This site asks a binder to cover nonpolar side chains while accommodating the charges and backbone polar groups that lie among them. It belongs to a dodecin domain-containing protein from Nitrososphaerota and spans a helix and a strand, each mixing hydrophobic residues with acids and bases. All structures and binding outcomes described here came from computation, with no experiment behind them.

Target sequence: MTTATIAARTEETITKRTPAVAKIVELVGVSNIGWEDAARVALDEAKKTIHNIHGIKIKDMTAEIDPNTGRITRYKACVKLSFGVIEEER

Starting nanobody: QVQLVESGGALVQPGGSLRLSCAASGFIGDPLLSSWYRQAPGKEREWVAAIIPETGSTSYEDSVKGRFTISRDDARNTVYLQMNSLKPEDTAVYYCARLDFYEGGLYTYWGQGTQVTVSS

Here is the predicted structure of the unmutated complex.
Amino acid sequence: MTTATIAARTEETITKRTPAVAKIVELVGVSNIGWEDAARVALDEAKKTIHNIHGIKIKDMTAEIDPNTGRITRYKACVKLSFGVIEEER
Amino acid sequence: QVQLVESGGALVQPGGSLRLSCAASGFIGDPLLSSWYRQAPGKEREWVAAIIPETGSTSYEDSVKGRFTISRDDARNTVYLQMNSLKPEDTAVYYCARLDFYEGGLYTYWGQGTQVTVSS
């Protein structure tokens, strides 16, 4: 193998990549109405400082309960938001 | 157009069972959250049960734990609420709700409700 052949094979094995990176933030939204509203609270708050949120997942639902009545007093939605991409090569 | 249609509400005796269905049509993909709410006469609408499609995780309001089960059938695009050991205080209009993410926003869709009456 010549040095030129090794270099060409190295360059040929560097493949066609379209790298993209998104940032993730986790938030807990809180609502006295329901989990849907709790998730909306989290998204709305994030939107105040993050402008390109393109994904959301609900990871978990928890609640605070009045121990005397058993009624839910706060609905807590844990969400993961994805935003931004590193696109300096576009 | 997107639509949620509840069915299965009926008059039943205390201790009885019912299965509610919430059929979804016109939606693309799975919801972020599917849930059941209920509203008794003269009261505010209150949450009953929810399921997170991504994880399969379920949650229930305390008064229905062990009696109600929420589930999904992806093939039929339908969410169910199995209600066992029904009590008069379960009497309400039951609504299904679906939370979707679309073009950067969260949208909650509601069915029109199905009446459940538990009475002797």

Residues are numbered sequentially along each chain, not by an antibody scheme. Each trial mutated the binder, starting from the best design so far, and was judged against that design.

## Trial 1: position 33

The mutation L to N at position 33, in CDR1, was predicted to impair binding severely. The leucine had rested against target W35, E36, I58 and M61, whereas the variant could not be placed reliably. A polar amide was probably a poor match for this largely nonpolar patch, and the leucine stayed.

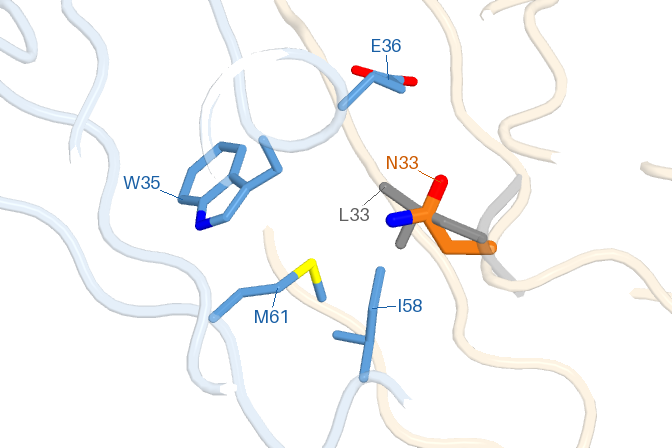
L to N at position 33, overlaid on the earlier pose, with the old side chain gray, the new one orange and target W35, E36, I58 and M61 blue. Dashes in these pictures mark polar contacts in a single prediction; the discussion ignores those that don't recur across predictions.

## Trial 2: positions 31 and 53

Together, P to N at position 31 (CDR1) and P to A at position 53 (CDR2) were strongly favored by the calculation. Neither position held a consistent target contact before or after, although binder L32 gained packing against target I58. Proline restricts the backbone, so the loops may have settled more easily, but the contacts explained little. Both mutations were carried forward.

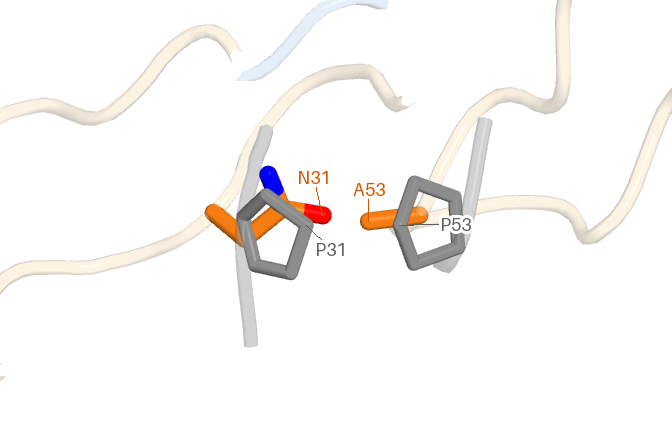
P to N at position 31 and P to A at position 53, with no target residue near enough to draw.

## Trial 3: positions 55 and 59

With T to F at position 55 and S to N at position 59, both in CDR2, the design was predicted to bind worse. Binder position 55 lost its faint contact with target K59, while N59 packed against target M61, which the serine had only grazed. Binder L106 also gained a backbone hydrogen bond to target R40. These contacts did not clearly explain the decline, and the pair was dropped.

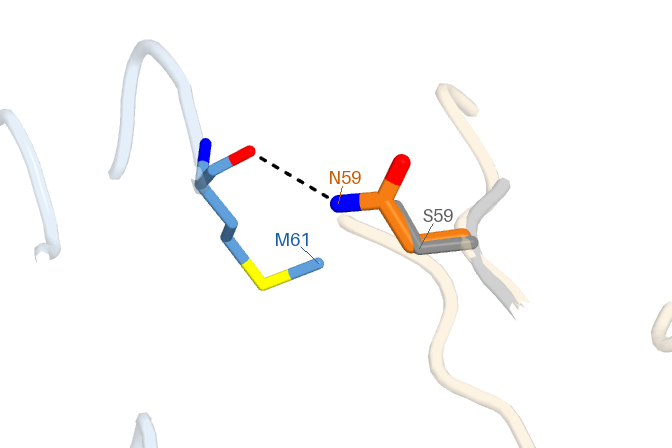
S to N at position 59, beside target M61.

## Trial 4: positions 32 and 99

Combining L to I at position 32 (CDR1) with L to D at position 99 (CDR3) was expected to hurt greatly. Binder L32 had covered target I56 and I58, and binder L99 had lain against target E36. No dependable pose emerged for the variant. Repulsion between the new aspartate and that glutamate was plausible, but neither mutation was isolated, and neither was kept.

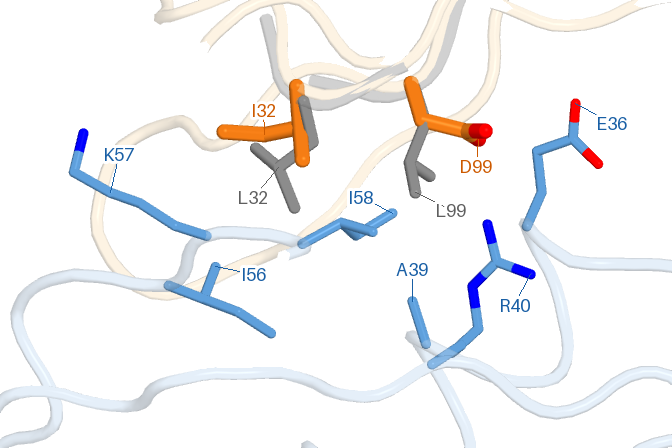
L to I at position 32 and L to D at position 99, overlaid on the earlier pose near target E36, I56 and I58.

## Trial 5: positions 101 and 104

The calculation disfavored F to W at position 101 with G to N at position 104, both in CDR3. The tryptophan preserved packing on target L43, H54, G55 and I56 and added a hydrogen bond to the H54 backbone. Binder position 104, however, lost its backbone hydrogen bond to target K47. Binder L106 gained one to target R40 but left A39 and I56. The larger residues may have disturbed the loop's fit, and both were discarded.

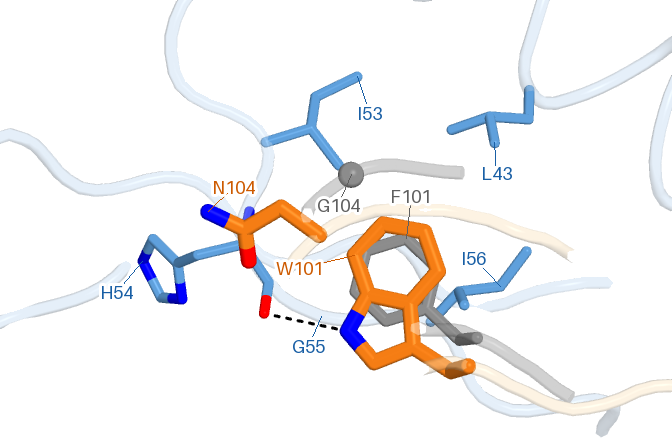
F to W at position 101 and G to N at position 104, with target L43, I53, H54, G55 and I56.

## Trial 6: positions 32 and 105

L to N at position 32 and G to D at position 105 (CDR3) were jointly predicted to improve binding. Where leucine had only packed, binder N32 hydrogen-bonded to the backbone of target I56 and I58, a role suited to an amide that can both donate and accept. Binder D105 formed a salt bridge with target K47, which the glycine had merely brushed, and binder D30 gained another with target K57. The credit could not be divided, and both mutations joined the best design so far.

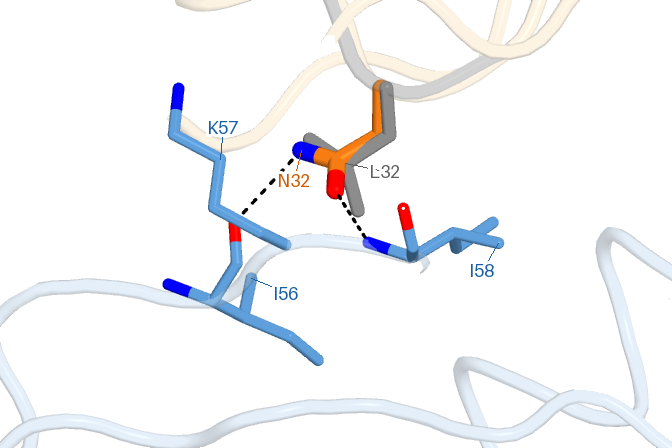
L to N at position 32, alongside target I56, K57 and I58.

## Trial 7: positions 35 and 105

A variant with S to Y at position 35 (CDR1) and D to A at position 105 was predicted to bind far worse. The tyrosine leaned on target E36 without the serine's hydrogen bond, and the alanine gave up the salt bridge to target K47. Either lost polar contact could have been responsible, and the variant was set aside.

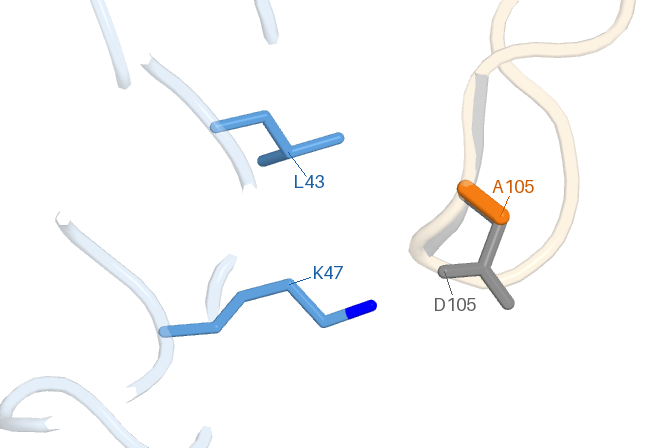
D to A at position 105, near target L43 and K47.

## Trial 8: position 33

L to F at position 33 was heavily disfavored by the calculation. The ring retained the leucine's contacts with target E36, I58 and M61 and also reached W35. Next door, though, binder N32 lost its packing and hydrogen bond with target I58. The extra bulk probably displaced this neighbour, and leucine was retained.

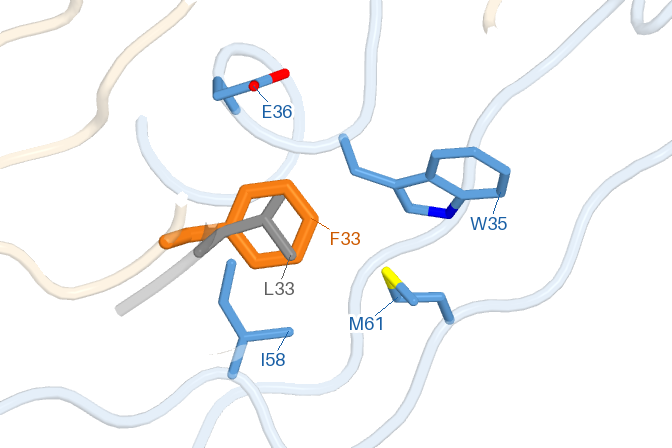
L to F at position 33, among target W35, E36, I58 and M61.

## Trial 9: position 99

Mutating L to Y at position 99 was expected to hurt badly. The leucine had touched only target E36, and the tyrosine extended to I58 as well. Meanwhile binder N32 lost its hydrogen bonds to the target backbone, and binder D30 lost its salt bridge to target K57. Making room for the ring seemingly cost CDR1 its hold on the strand, so the added contact was a poor trade. The mutation was dropped.

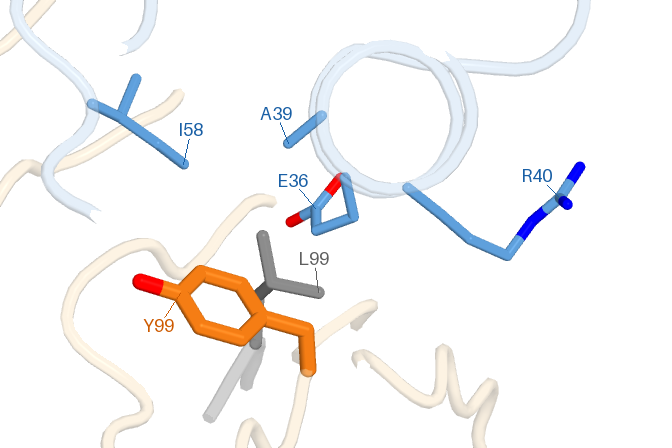
L to Y at position 99, with target E36, A39, R40 and I58.

## Trial 10: positions 33 and 105

L to R at position 33 with D to I at position 105 was predicted to impair binding sharply. The variant's placement was too uncertain to assign contacts. It put a charge where leucine had met target E36, I58 and M61, and removed the acid paired with target K47. Either change might have been costly, and neither went forward.

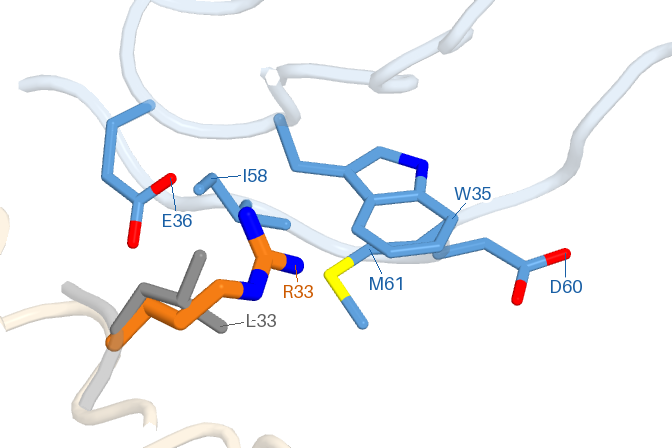
L to R at position 33, overlaid on the earlier pose with target W35, E36, I58, D60 and M61.

## Trial 11: position 50

A to Y at position 50, in CDR2, was expected to help. Alanine had scarcely reached target M61, whereas tyrosine packed against both M61 and W35. Aromatic rings sit well against methionine and tryptophan, which likely outweighed binder L33 losing contact with target I58. This became the best design so far.

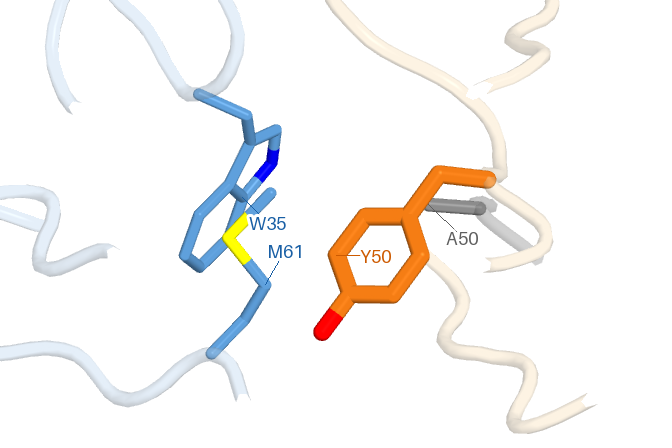
A to Y at position 50, next to target W35 and M61.

## Trial 12: positions 30 and 50

Much worse binding was predicted for D to E at position 30 (CDR1) with Y to R at position 50. Despite keeping the charge, the longer glutamate lost the salt bridge to target K57. The arginine touched target M61 but not W35, and binder N32 lost its hydrogen bonds to the strand. Acid length and the missing ring could both have mattered. The pair was rejected.

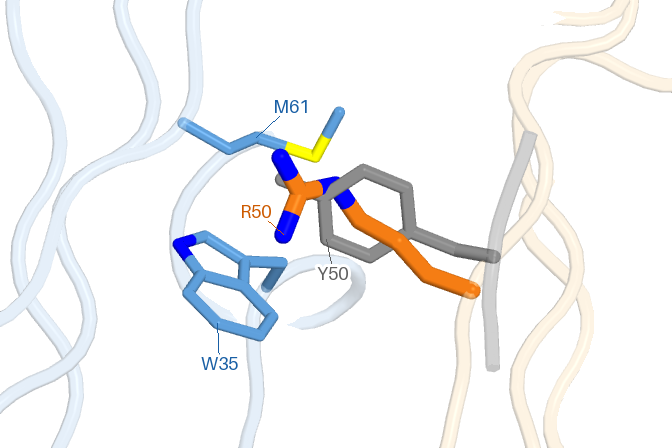
Y to R at position 50, with target W35 and M61.

## Trial 13: positions 50 and 99

Y to P at position 50 plus L to Y at position 99 was strongly disfavored by the calculation. Proline still touched target W35 and M61, and the new tyrosine again added target I58 to its E36 contact. Binder N32 lost its hydrogen bond and packing with target I56. Because this tyrosine had fared poorly alone in trial 9, the proline's share remained unclear. Neither was kept.

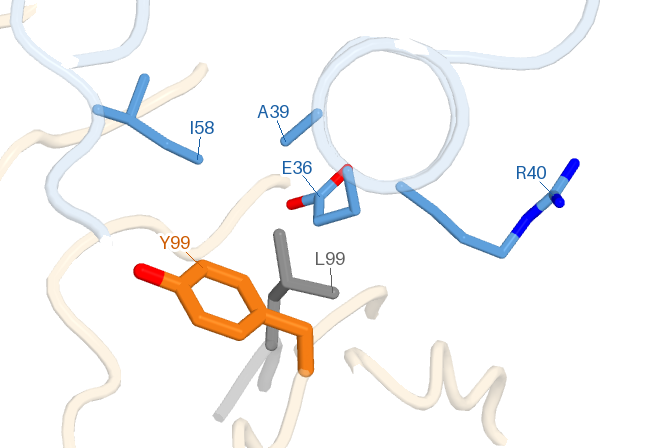
L to Y at position 99, near target E36, A39, R40 and I58.

## Trial 14: position 101

F to H at position 101 was predicted to impair binding greatly. Phenylalanine had spanned target L43 on the helix and I53 through I56, but histidine kept only I56. The pose shifted, and binder N32 lost its hydrogen bond to target I58. A smaller, more polar ring apparently could not fill this spot, and phenylalanine stayed.

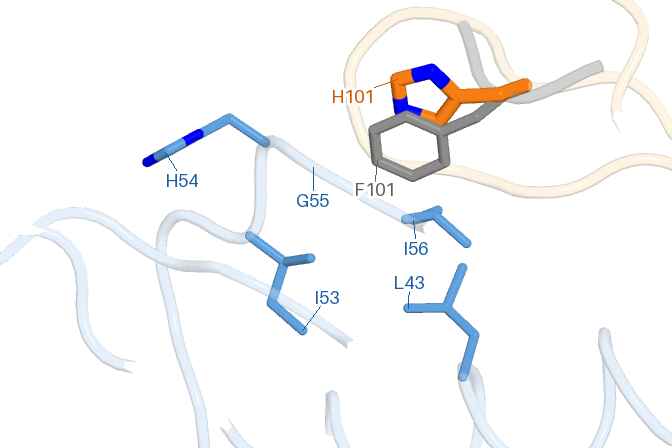
F to H at position 101, with target L43, I53, H54, G55 and I56.

## Trial 15: positions 30 and 33

With D to I at position 30 and L to Y at position 33, the nanobody was predicted to bind far worse. Isoleucine replaced the salt bridge to target K57 with no lasting contact. Tyrosine kept the leucine's packing on target E36 and M61 and added I58, while binder N32 stopped packing on target I56. Lost charge, added bulk or both may have been to blame, and the variant was discarded.

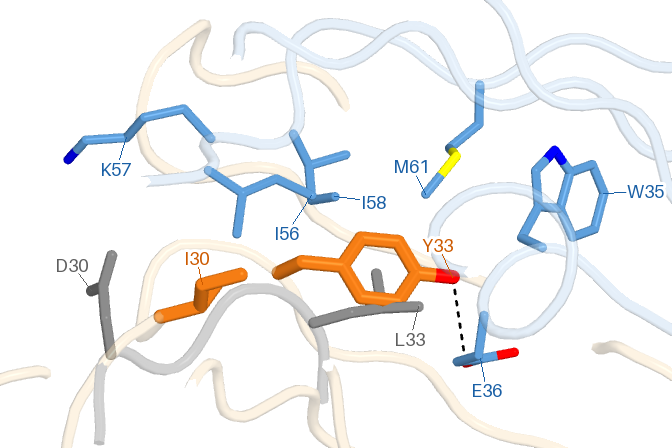
D to I at position 30 and L to Y at position 33, with target W35, E36, I56, K57, I58 and M61.

## Trial 16: position 30

The calculation strongly disfavored D to Q at position 30. The neutral glutamine made no stable target contact where aspartate had paired with target K57, and binder N32 lost its hydrogen bonds to target I56 and I58. This suggested that the salt bridge helped hold CDR1 against the strand. The aspartate was retained.

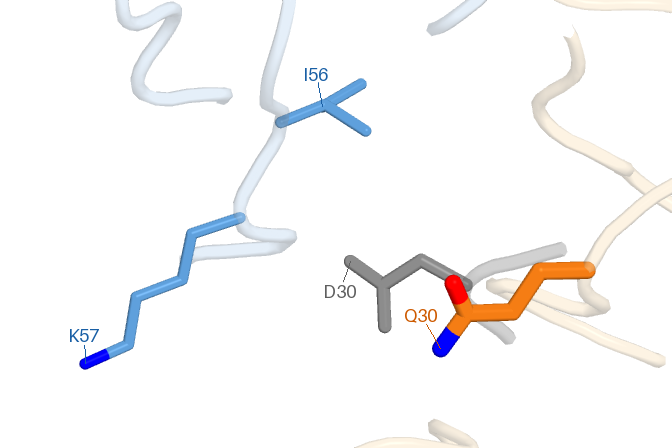
D to Q at position 30, beside target I56 and K57.

## The resulting design

The overall best came from trial 11. It carried P to N at position 31, L to N at position 32, A to Y at position 50, P to A at position 53 and G to D at position 105. Its interface was modelled with confidence, and it was predicted to bind far better than the starting nanobody.

Final sequence: QVQLVESGGALVQPGGSLRLSCAASGFIGDNNLSSWYRQAPGKEREWVAYIIAETGSTSYEDSVKGRFTISRDDARNTVYLQMNSLKPEDTAVYYCARLDFYEGDLYTYWGQGTQVTVSS

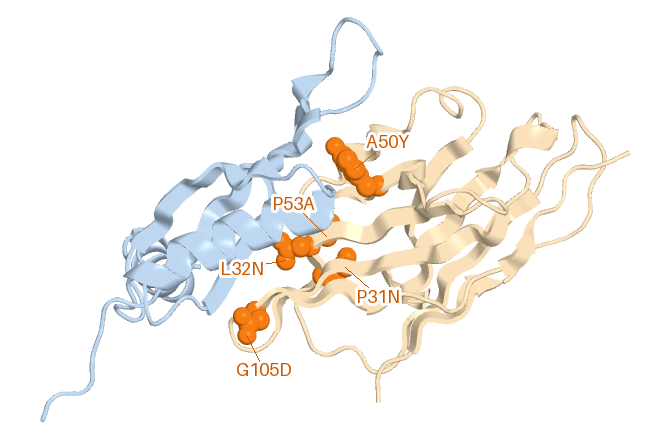
The final complex, with the target pale blue, the binder pale orange and side chains that differ from the start as orange spheres.

## What the predictions favored

Along the target strand, the predictions favored short polar side chains: binder D30 paired with target K57, and binder N32 bonded to the backbone of target I56 and I58. Along the helix, they favored a design with an acid at binder position 105 facing target K47 and a small hydroxyl at binder position 35 facing target E36, though neither was tested alone.

The preferred nonpolar contacts were a leucine at binder position 33, a tyrosine at 50 against target W35 and M61, and a phenylalanine at 101 bridging helix and strand. Leucine was also preferred at binder position 99, as was joint removal of the prolines at 31 and 53. Binder Y37, W47, I52, E54, L106 and T108 contacted the target but were never varied.

The changes to avoid, by these predictions, were asparagine or an aromatic ring at binder position 33, tyrosine at 99, histidine at 101 and loss of the aspartate at 30. Extra packing was repeatedly disfavored when it came at the expense of the hydrogen bonds from binder N32 to the target strand.